Mutating a nanobody against a putative Fis-like DNA-binding protein

The starting design is a 112-residue nanobody that sits against helices and loops of its target, a putative Fis-like DNA-binding protein from Gammaproteobacteria. Every structure and every effect on binding described here comes from a prediction model, not from an experiment.

Target sequence: MTLDASHHQGILDHYVAHEAGREPLRDCVREAVEHYFAQMSDHDISGLYQMVISETEQPLLETVMLQTRGNQSKAAQILGISRSTLRKKLAQYDLD

Starting nanobody: EVQLVESGGGLVQAGGSLRLSCVASGITLNNKFVAWYRQPPGNERDWVATIAGYSTKEADSVKGRFTVSRDNAKNTLYLQMNSLEPEDTATYYCWDKKREIWGQGTLVTVSS

Computed backbone of the complex, before any changes:
């Protein structure tokens, strides 16, 4: 499935143009979580929320910070969050 | 005290390769936003490449020729420079965003 055919769709419905068959973000997340449950043993299953959020959030923050060449004010504007929120998230991921 | 020390510069012929190193002390580079800049003779510092977490970005002028990477075990940032051109002649600096600290620089001279 090729992505980026429609500019009316939200960014979550897009996929990377360089790889045919890429899926919308929501499908990628669903599949990853389904695989997690399918591969799960009787080990501790707590922490799924944080795991999924961090695996998505960290590359988002990395990419926007690179795009803005470290400008936190512009990065926060692009992300739609406050500068103070961005700083806390960056510290959480040791990206500060 | 935090220090960044660049090395690996030198004289190289056009078309050649060099790998620059930036060793950090007093701070860990793991996941950090750390960049390479360069200052050509008589000019201002220009951004070259940045690494943040697992992601990198290079300036258009060096994309495909320069690669930034990090070795956490050695607390070292690298810049692999291939297909060097005379316009790549500059003093190269590493920069740590959090503390806004620069290294002392390492000179790269690319001869025609």
């Amino acid at each position: 499935m090729t992505l980026d055919a429609s500019h009316h769709q939200g960014i979550l419905d897009h996929y990377v143009a360089h790889e045919a068959g890429r899926e919308p973000l929501r499908d990628c997340v669903r599949e990853a979580v389904e695989h997690y449950f399918a591969q799960m043993s009787d080990h501790d299953i707590s922490g799924l929320y944080q795991m999924v959020i961090s695996e998505t959030e960290q590359p988002l923050l990395e990419t926007v910070m690179l795009q803005t060449r470290g400008n936190q004010s512009k990065a926060a504007q692009i992300l739609g969050i406050s500068r103070s929120t961005l700083r806390k998230k960056l510290a959480q991921y040791d990206l500060d | 005290e935090v220090q960044l020390v660049e090395s690996g510069g030198g004289l190289v012929q056009a078309g050649g390769s060099l790998r620059l190193s930036c060793v950090a002390s007093g701070i860990t580079l793991n996941n950090k936003f750390v960049a390479w800049y360069r200052q050509p003779p008589g000019n201002e510092r220009d951004w070259v490449a940045t690494i943040a977490g697992y992601s990198t970005k290079e300036a258009d002028s060096v994309k495909g020729r320069f690669t930034v990477s990090r070795d956490n075990a050695k607390n070292t940032l690298y810049l692999q420079m291939n297909s060097l051109e005379p316009e790549d002649t500059a003093t190269y600096y590493c920069w740590d965003k959090k503390r806004e600290i620069w290294g002392q620089g390492t000179l790269v001279t690319v001869s025609s």

Numbering runs sequentially along each chain and follows no antibody scheme. In the binder's CDR1, Asn31 and Lys32 rest on target Asp94, the lysine forming salt bridges with it and with target Asp96. Binder Phe33 covers target Met65, Leu66, Arg69 and Gly70, and framework Trp47 also meets that arginine. In CDR2, Thr50, Ala52 and Lys57 gather around target Leu66, while Ser55 and the backbone of Tyr54 hydrogen-bond to target Glu62. In CDR3, Lys97 hydrogen-bonds to the backbone of target Gly70, and Lys98 pairs with target Asp96.

All mutations are in the binder. Each variant is made from, and compared with, the best design so far, called the incumbent.

1. Is binding gained or reduced with p.Lys32Arg and p.Phe33Tyr? Result: Gained, by prediction, and this variant becomes the incumbent. Tyr33 gives up target Leu66 but keeps the ring's other contacts and adds a hydrogen bond to the backbone of target Gly70. Arg32 loses the lysine's salt bridges and only grazes target Asp94. The new hydroxyl is a plausible source of the gain, but neither mutation is tested alone.

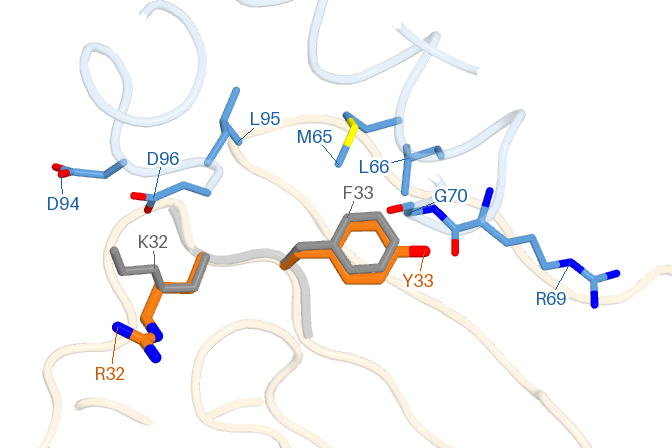
Mutations p.Lys32Arg and p.Phe33Tyr, with old side chains in gray, new ones in orange and target residues, including Met65, Arg69, Gly70 and Asp94, in blue. Here and below, any dashes link polar atoms that lie close in one sampled model; only those that persist from model to model count as bonds in the text.

2. How does the p.Tyr33Trp variant bind compared with the incumbent? Result: It is predicted to bind more weakly. Tryptophan reaches target Leu66 but lacks the tyrosine's hydrogen bond to target Gly70. Binder Asn31 loses its hold on target Tyr93 and Asp94, and binder Lys97 no longer rests on Gly70. A new salt bridge from binder Lys98 to Asp94 apparently cannot offset the disturbance.

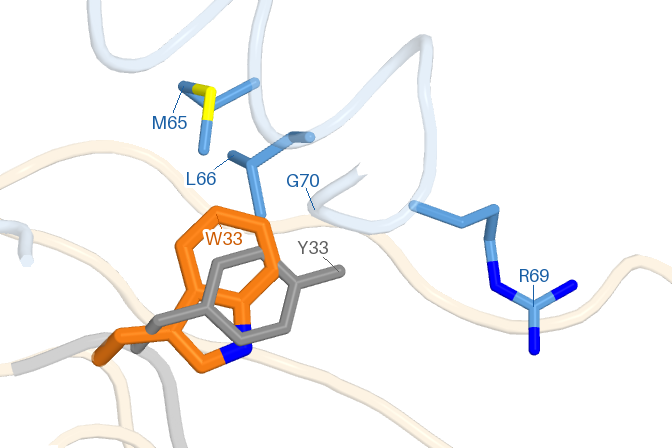
Mutation p.Tyr33Trp beside target Met65, Leu66, Arg69 and Gly70.

3. Should p.Tyr33Asn with p.Thr50Val go into the affinity-maturation round? Result: No; the pair seems to undermine predicted binding severely. The variant cannot be placed reliably, so its contacts are unknown. Asparagine removes the ring lying on target Met65, Arg69 and Gly70, and valine removes a hydroxyl beside target Leu66. Either loss could matter.

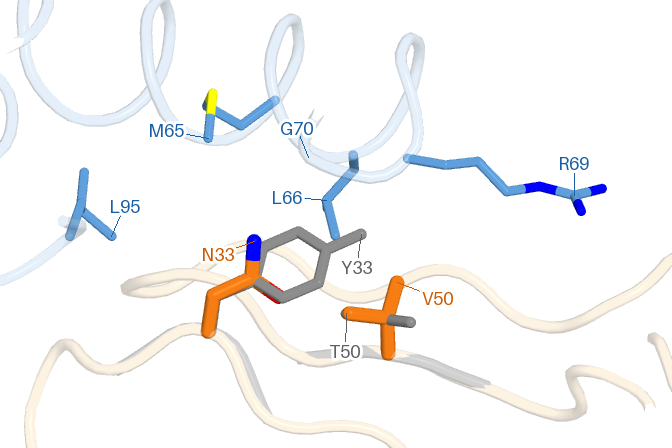
Mutations p.Tyr33Asn and p.Thr50Val, overlaid on the incumbent's pose, near target Met65, Leu66, Arg69 and Gly70.

4. Is the variant with p.Asn31Leu and p.Tyr33Trp a weaker or stronger partner for the target? Result: Much weaker, the model suggests, and no dependable pose emerges. Tryptophan alone is already a setback. The steeper fall here may reflect leucine's inability to replace the hydrogen bond from binder Asn31 to the backbone of target Tyr93.

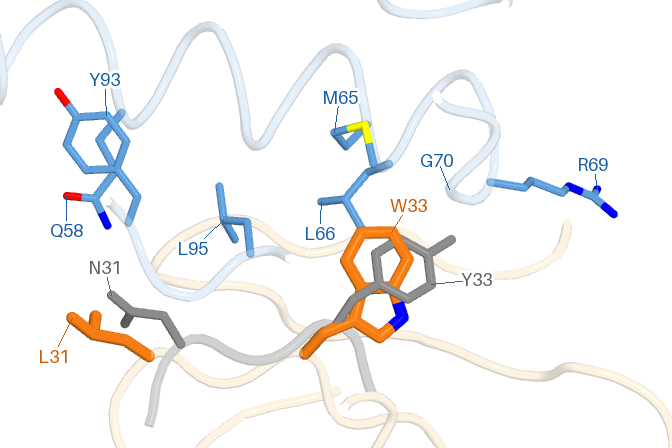
Mutations p.Asn31Leu and p.Tyr33Trp with target Gln58, Met65, Arg69 and Tyr93.

5. Is binding gained or reduced with p.Tyr54Pro? Result: Sharply reduced in the prediction, which settles on no clear arrangement. Binder Tyr54 hydrogen-bonds to target Glu62 through its backbone. Proline has no backbone amide hydrogen and restricts the shape of a loop, so it probably breaks that bond or distorts CDR2.

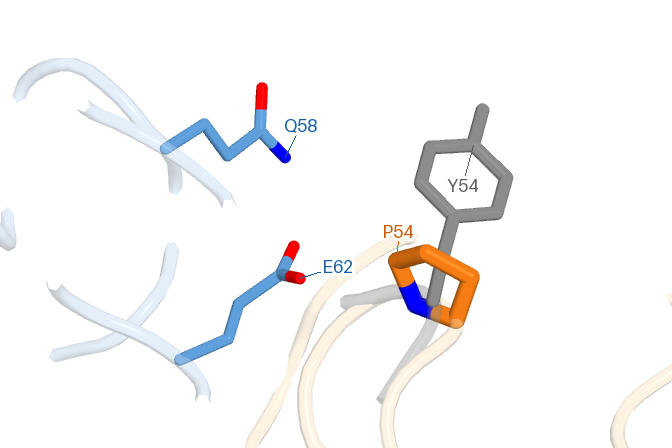
Mutation p.Tyr54Pro near target Gln58 and Glu62.

6. How does the p.Gly53Ser variant bind relative to the incumbent? Result: It is expected to bind far more weakly. Binder Gly53 only brushes target Gln58, Glu62 and Leu95, yet serine here leaves the binder without a trustworthy placement. Glycine may be needed because space is tight, or because the loop turns in a way other residues resist.

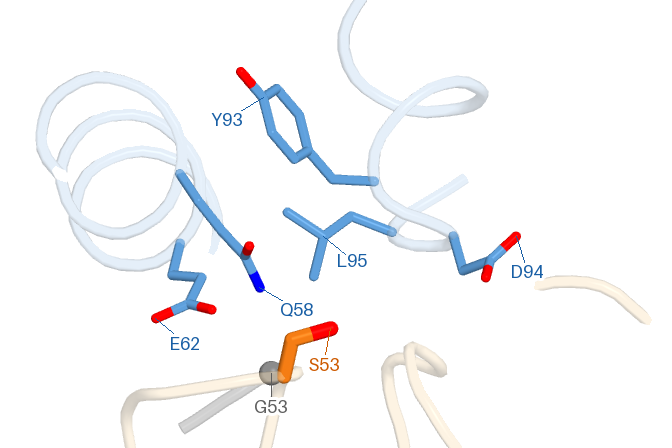
Mutation p.Gly53Ser, overlaid on the incumbent's pose, near target Gln58, Glu62 and Leu95.

7. Should p.Tyr54Arg go into the affinity-maturation round? Result: Yes; it seems to boost modelled binding, and the variant becomes the incumbent. The backbone hydrogen bond to target Glu62 persists and nothing new appears, so the contacts do not explain the gain. Longer-range attraction between arginine and the acidic glutamate is one possibility.

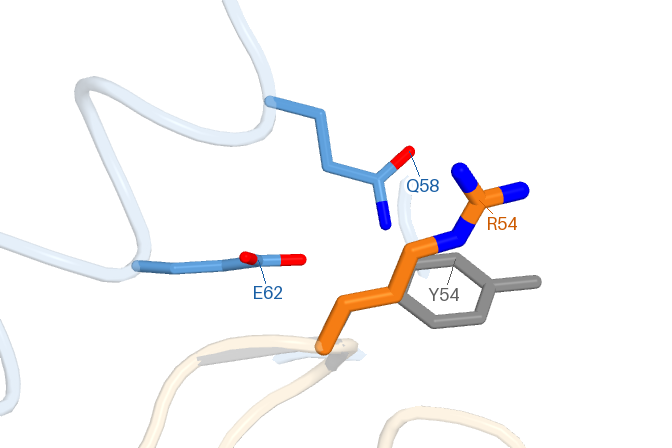
Mutation p.Tyr54Arg near target Gln58 and Glu62.

8. Is the p.Gly53Asn variant a weaker or stronger partner? Result: Much weaker, it appears from the model. Asparagine lies against target Glu62 and hydrogen-bonds to it, while binder Lys57 and Lys98 pick up target Gln67 and Asp94, respectively. However, binder Asn31 lets go of target Tyr93 and Asp94, and binder Tyr33 loses a hydrogen bond it makes in the incumbent to the backbone of target Arg69. A side chain here seems to buy local contacts at the expense of CDR1.

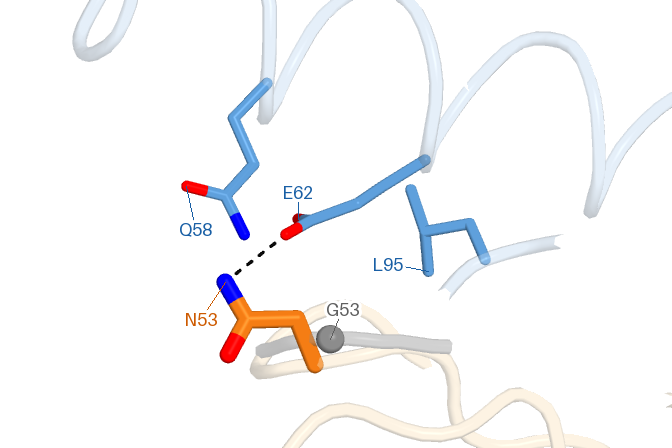
Mutation p.Gly53Asn among target Gln58, Glu62 and Leu95.

9. Is binding gained or reduced with p.Ala52Pro? Result: Greatly reduced, as computed. Binder Ala52 rests on target Leu66, whereas the proline variant's position is too uncertain to read. Proline is also nonpolar, so its constraint on the CDR2 backbone is the likelier problem.

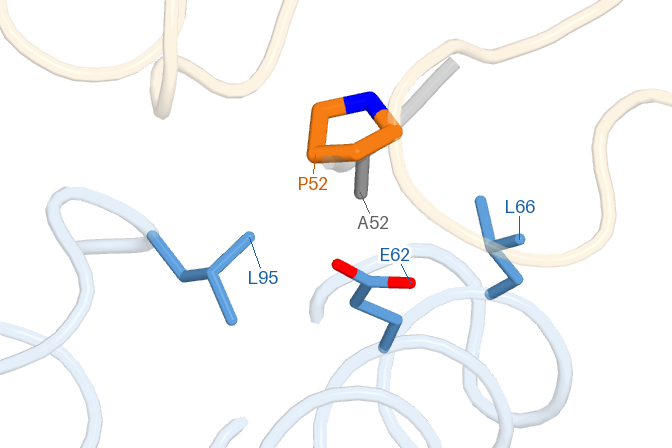
Mutation p.Ala52Pro, overlaid on the incumbent's pose, with target Glu62, Leu66 and Leu95.

10. How does the variant with p.Asn31Lys and p.Ala52Ile compare with the incumbent? Result: It is predicted to bind more tightly and becomes the new incumbent. Where alanine meets only target Leu66, isoleucine also reaches target Glu62, Met65 and Leu95, a largely hydrophobic patch suited to its branched chain. Lys31 trades the hydrogen bond to target Tyr93 for one to target Gln58 and lies along target Asp94 and Leu95. Binder Tyr33 loses its contact with Met65. Both mutations look useful, but their shares cannot be separated here.

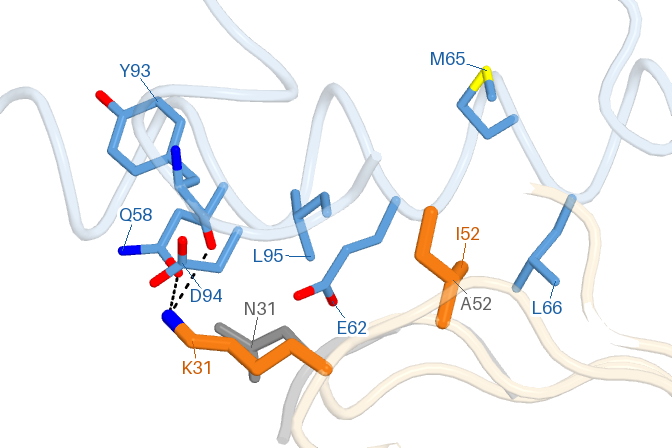
Mutations p.Asn31Lys and p.Ala52Ile with target Gln58, Glu62, Met65, Leu66, Asp94 and Leu95.

11. Should p.Ser55Val be carried into affinity maturation? Result: No; it seems to undermine computed binding badly. Valine still touches target Glu62 and adds target Leu66, but cannot make the serine's hydrogen bond to the glutamate. Covering a carboxylate while removing its polar partner probably costs more than the extra packing returns.

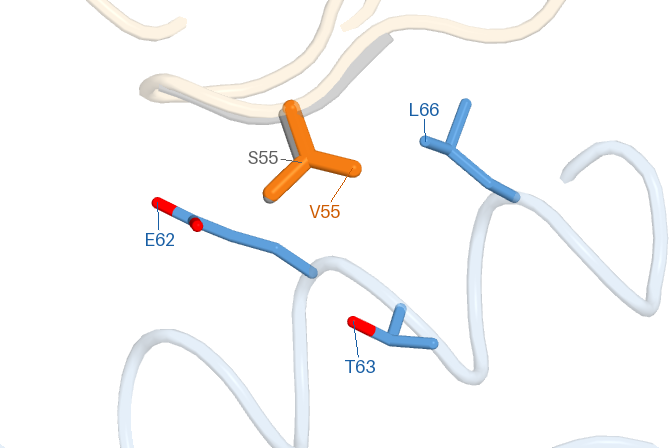
Mutation p.Ser55Val beside target Glu62, Thr63 and Leu66.

12. Is the variant with p.Ile52Leu and p.Lys98Met a weaker or stronger partner? Result: Weaker, the prediction suggests. Leucine meets the same target residues as isoleucine. Methionine stays against target Asp96 but, being uncharged, forms no salt bridge. That loss is the more visible explanation, though leucine's different shape may contribute.

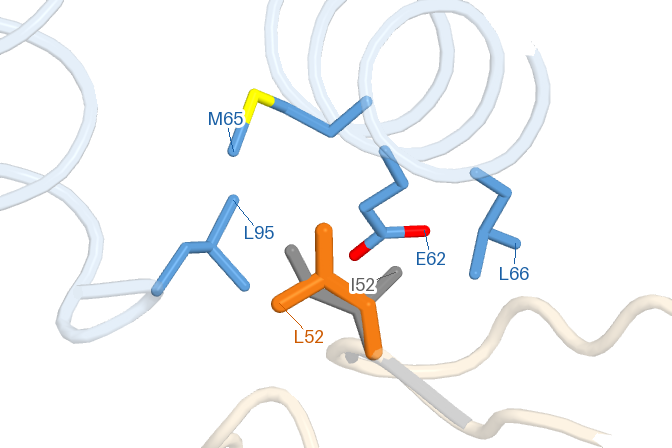
Mutation p.Ile52Leu among target Glu62, Met65, Leu66 and Leu95.

13. Is binding gained or reduced with p.Thr56Leu and p.Lys97Arg? Result: Neither; predicted binding is about unchanged, and the incumbent stays. Binder residue 56 merely skims target Leu66 in either form. Arg97 extends from target Gly70 to target Met65 and Gln72, and binder Tyr33 regains Met65. Added contacts need not bring added benefit.

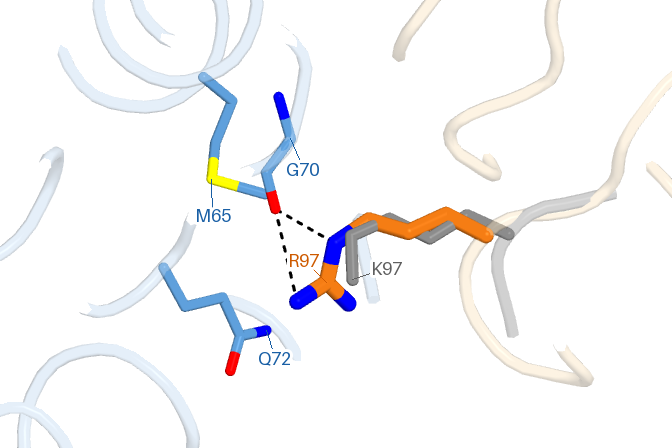
Mutation p.Lys97Arg with target Met65, Gly70 and Gln72.

14. How does the p.Lys97Thr variant bind compared with the incumbent? Result: Far more weakly, according to the model. The short threonine hardly reaches target Gly70, where the lysine rests. Binder Tyr33 loses its hydrogen bond to that glycine, and binder Lys31 and Lys98 lose packing against target Leu95 and Asp96, respectively, although binder Arg32 now meets Asp96. A long side chain at 97 may help seat the whole interface.

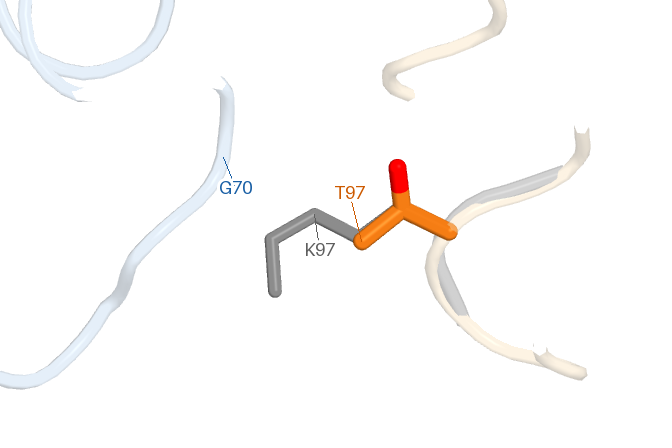
Mutation p.Lys97Thr beside target Gly70, with the incumbent overlaid on the variant's pose.

15. Should p.Lys31Asn with p.Lys57Glu go into the affinity-maturation round? Result: No; the pair seems to undermine predicted binding. Asn31 hydrogen-bonds to the backbone of target Tyr93 again, in place of target Gln58. Glu57 keeps target Leu66 and gains a salt bridge with target Arg69. Both mutations make the binder less positive against a rather acidic site, which may outweigh that bridge, but neither can be blamed alone.

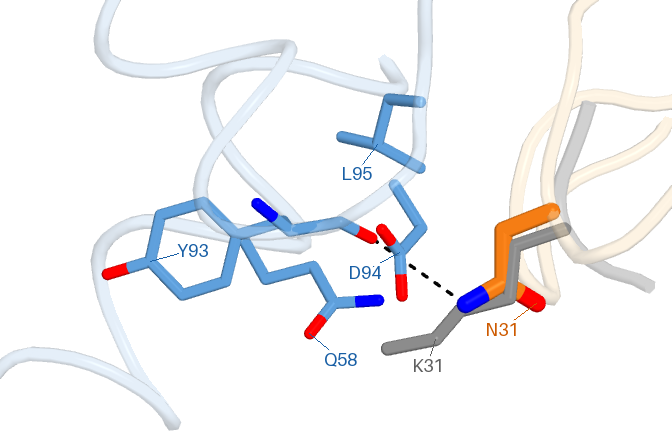
Mutation p.Lys31Asn near target Gln58, Tyr93, Asp94 and Leu95.

16. Is the p.Ser55Arg variant a weaker or stronger partner? Result: Much weaker, it appears in the prediction. Despite its complementary charge, arginine only leans on target Glu62, with no salt bridge to replace the serine's hydrogen bond. As with valine, the likely lesson is that this position needs a small, precisely placed donor.

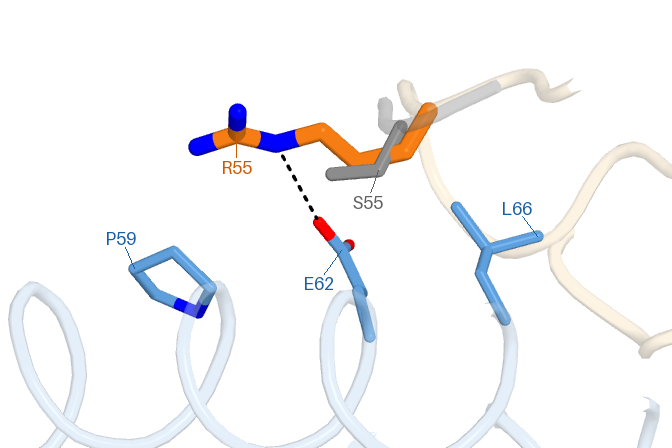
Mutation p.Ser55Arg beside target Pro59, Glu62 and Leu66.

17. Is binding gained or reduced with p.Tyr33Glu and p.Ser55Leu? Result: Heavily reduced in the model, which finds no convincing way to dock the variant. Glutamate replaces the tyrosine that lies on target Arg69 and Gly70 and bonds to their backbone. Leucine removes the hydroxyl that serves target Glu62. Earlier variants suggest that both changes could hurt.

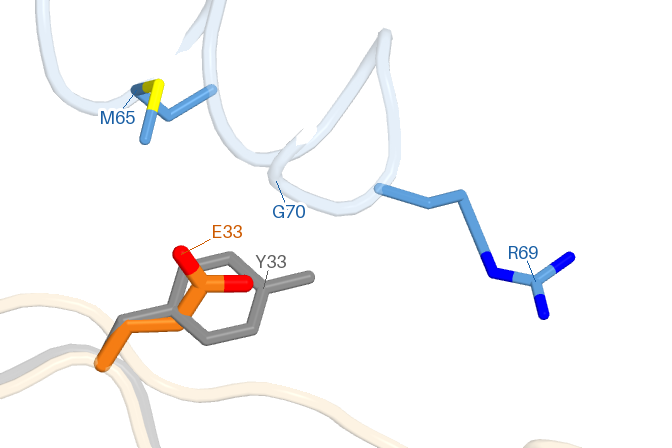
Mutation p.Tyr33Glu, overlaid on the incumbent's pose, with target Met65, Arg69 and Gly70.

18. How does the variant with p.Lys31Tyr and p.Arg54Tyr compare with the incumbent? Result: It is predicted to bind far more weakly. Tyr31 keeps target Asp94 but loses target Leu95 and the hydrogen bond to target Gln58. Tyr54 retains the backbone bond to target Glu62, and binder Arg32 gains contact with target Asp96. The lost contacts at 31 and the reversal of a favorable mutation at 54 may both count.

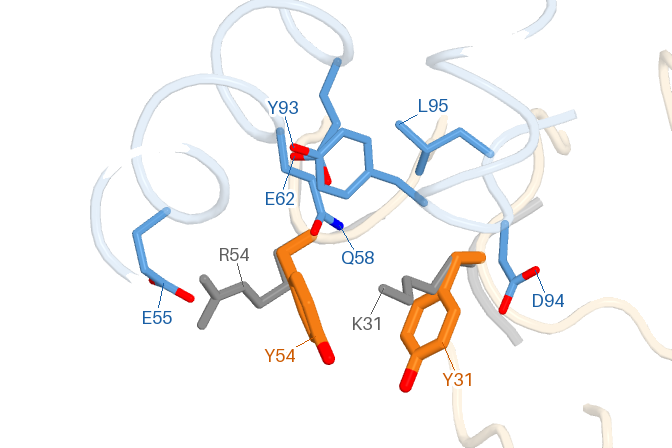
Mutations p.Lys31Tyr and p.Arg54Tyr with target Glu55, Gln58, Glu62, Asp94 and Leu95.

The best design overall is variant 10, which carries p.Asn31Lys, p.Lys32Arg, p.Phe33Tyr, p.Ala52Ile and p.Tyr54Arg. It is predicted to bind far better than the starting design, with moderate confidence in the modelled interface.

Final sequence: EVQLVESGGGLVQAGGSLRLSCVASGITLNKRYVAWYRQPPGNERDWVATIIGRSTKEADSVKGRFTVSRDNAKNTLYLQMNSLEPEDTATYYCWDKKREIWGQGTLVTVSS

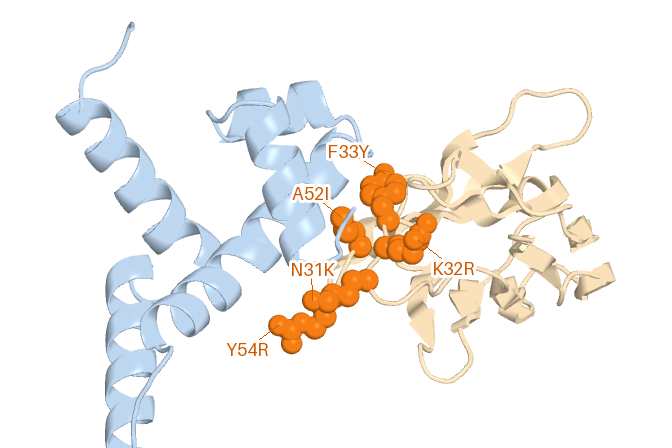
The whole final complex, with the target in pale blue, the binder in pale orange and the side chains that differ from the start as orange spheres.

What, then, does this target want from a binder? At the target's Arg69 and Gly70 loop, the predictions favor tyrosine at binder position 33, which offers a ring for packing and a hydroxyl for the backbone. They also favor a long, basic side chain at binder 97, where lysine serves and arginine appears tolerated. The hydrophobic patch of target Met65, Leu66 and Leu95 seems suited to isoleucine at binder 52, with binder Thr50 and Lys57 alongside.

Around target Glu62, the favored CDR2 has glycine at 53, arginine at 54 with its backbone free to hydrogen-bond, and serine at 55. Toward the target's acidic end, the best design uses Lys31 to span target Gln58, Asp94 and Leu95, and Lys98 to pair with target Asp96. The evidence for binder positions 31, 52 and 98 comes mostly from paired mutations and is less certain.

The predictions argue against proline at binder 52 or 54, a side chain at 53, losing the hydroxyl at 55, enlarging or removing the ring at 33, and shortening 97. Variants that shed positive charge also fare poorly, although adding it at 55 fails too. Above all, the predictions favor preserving the hydrogen bonds to target Glu62 and to the Arg69 and Gly70 backbone over collecting new contacts.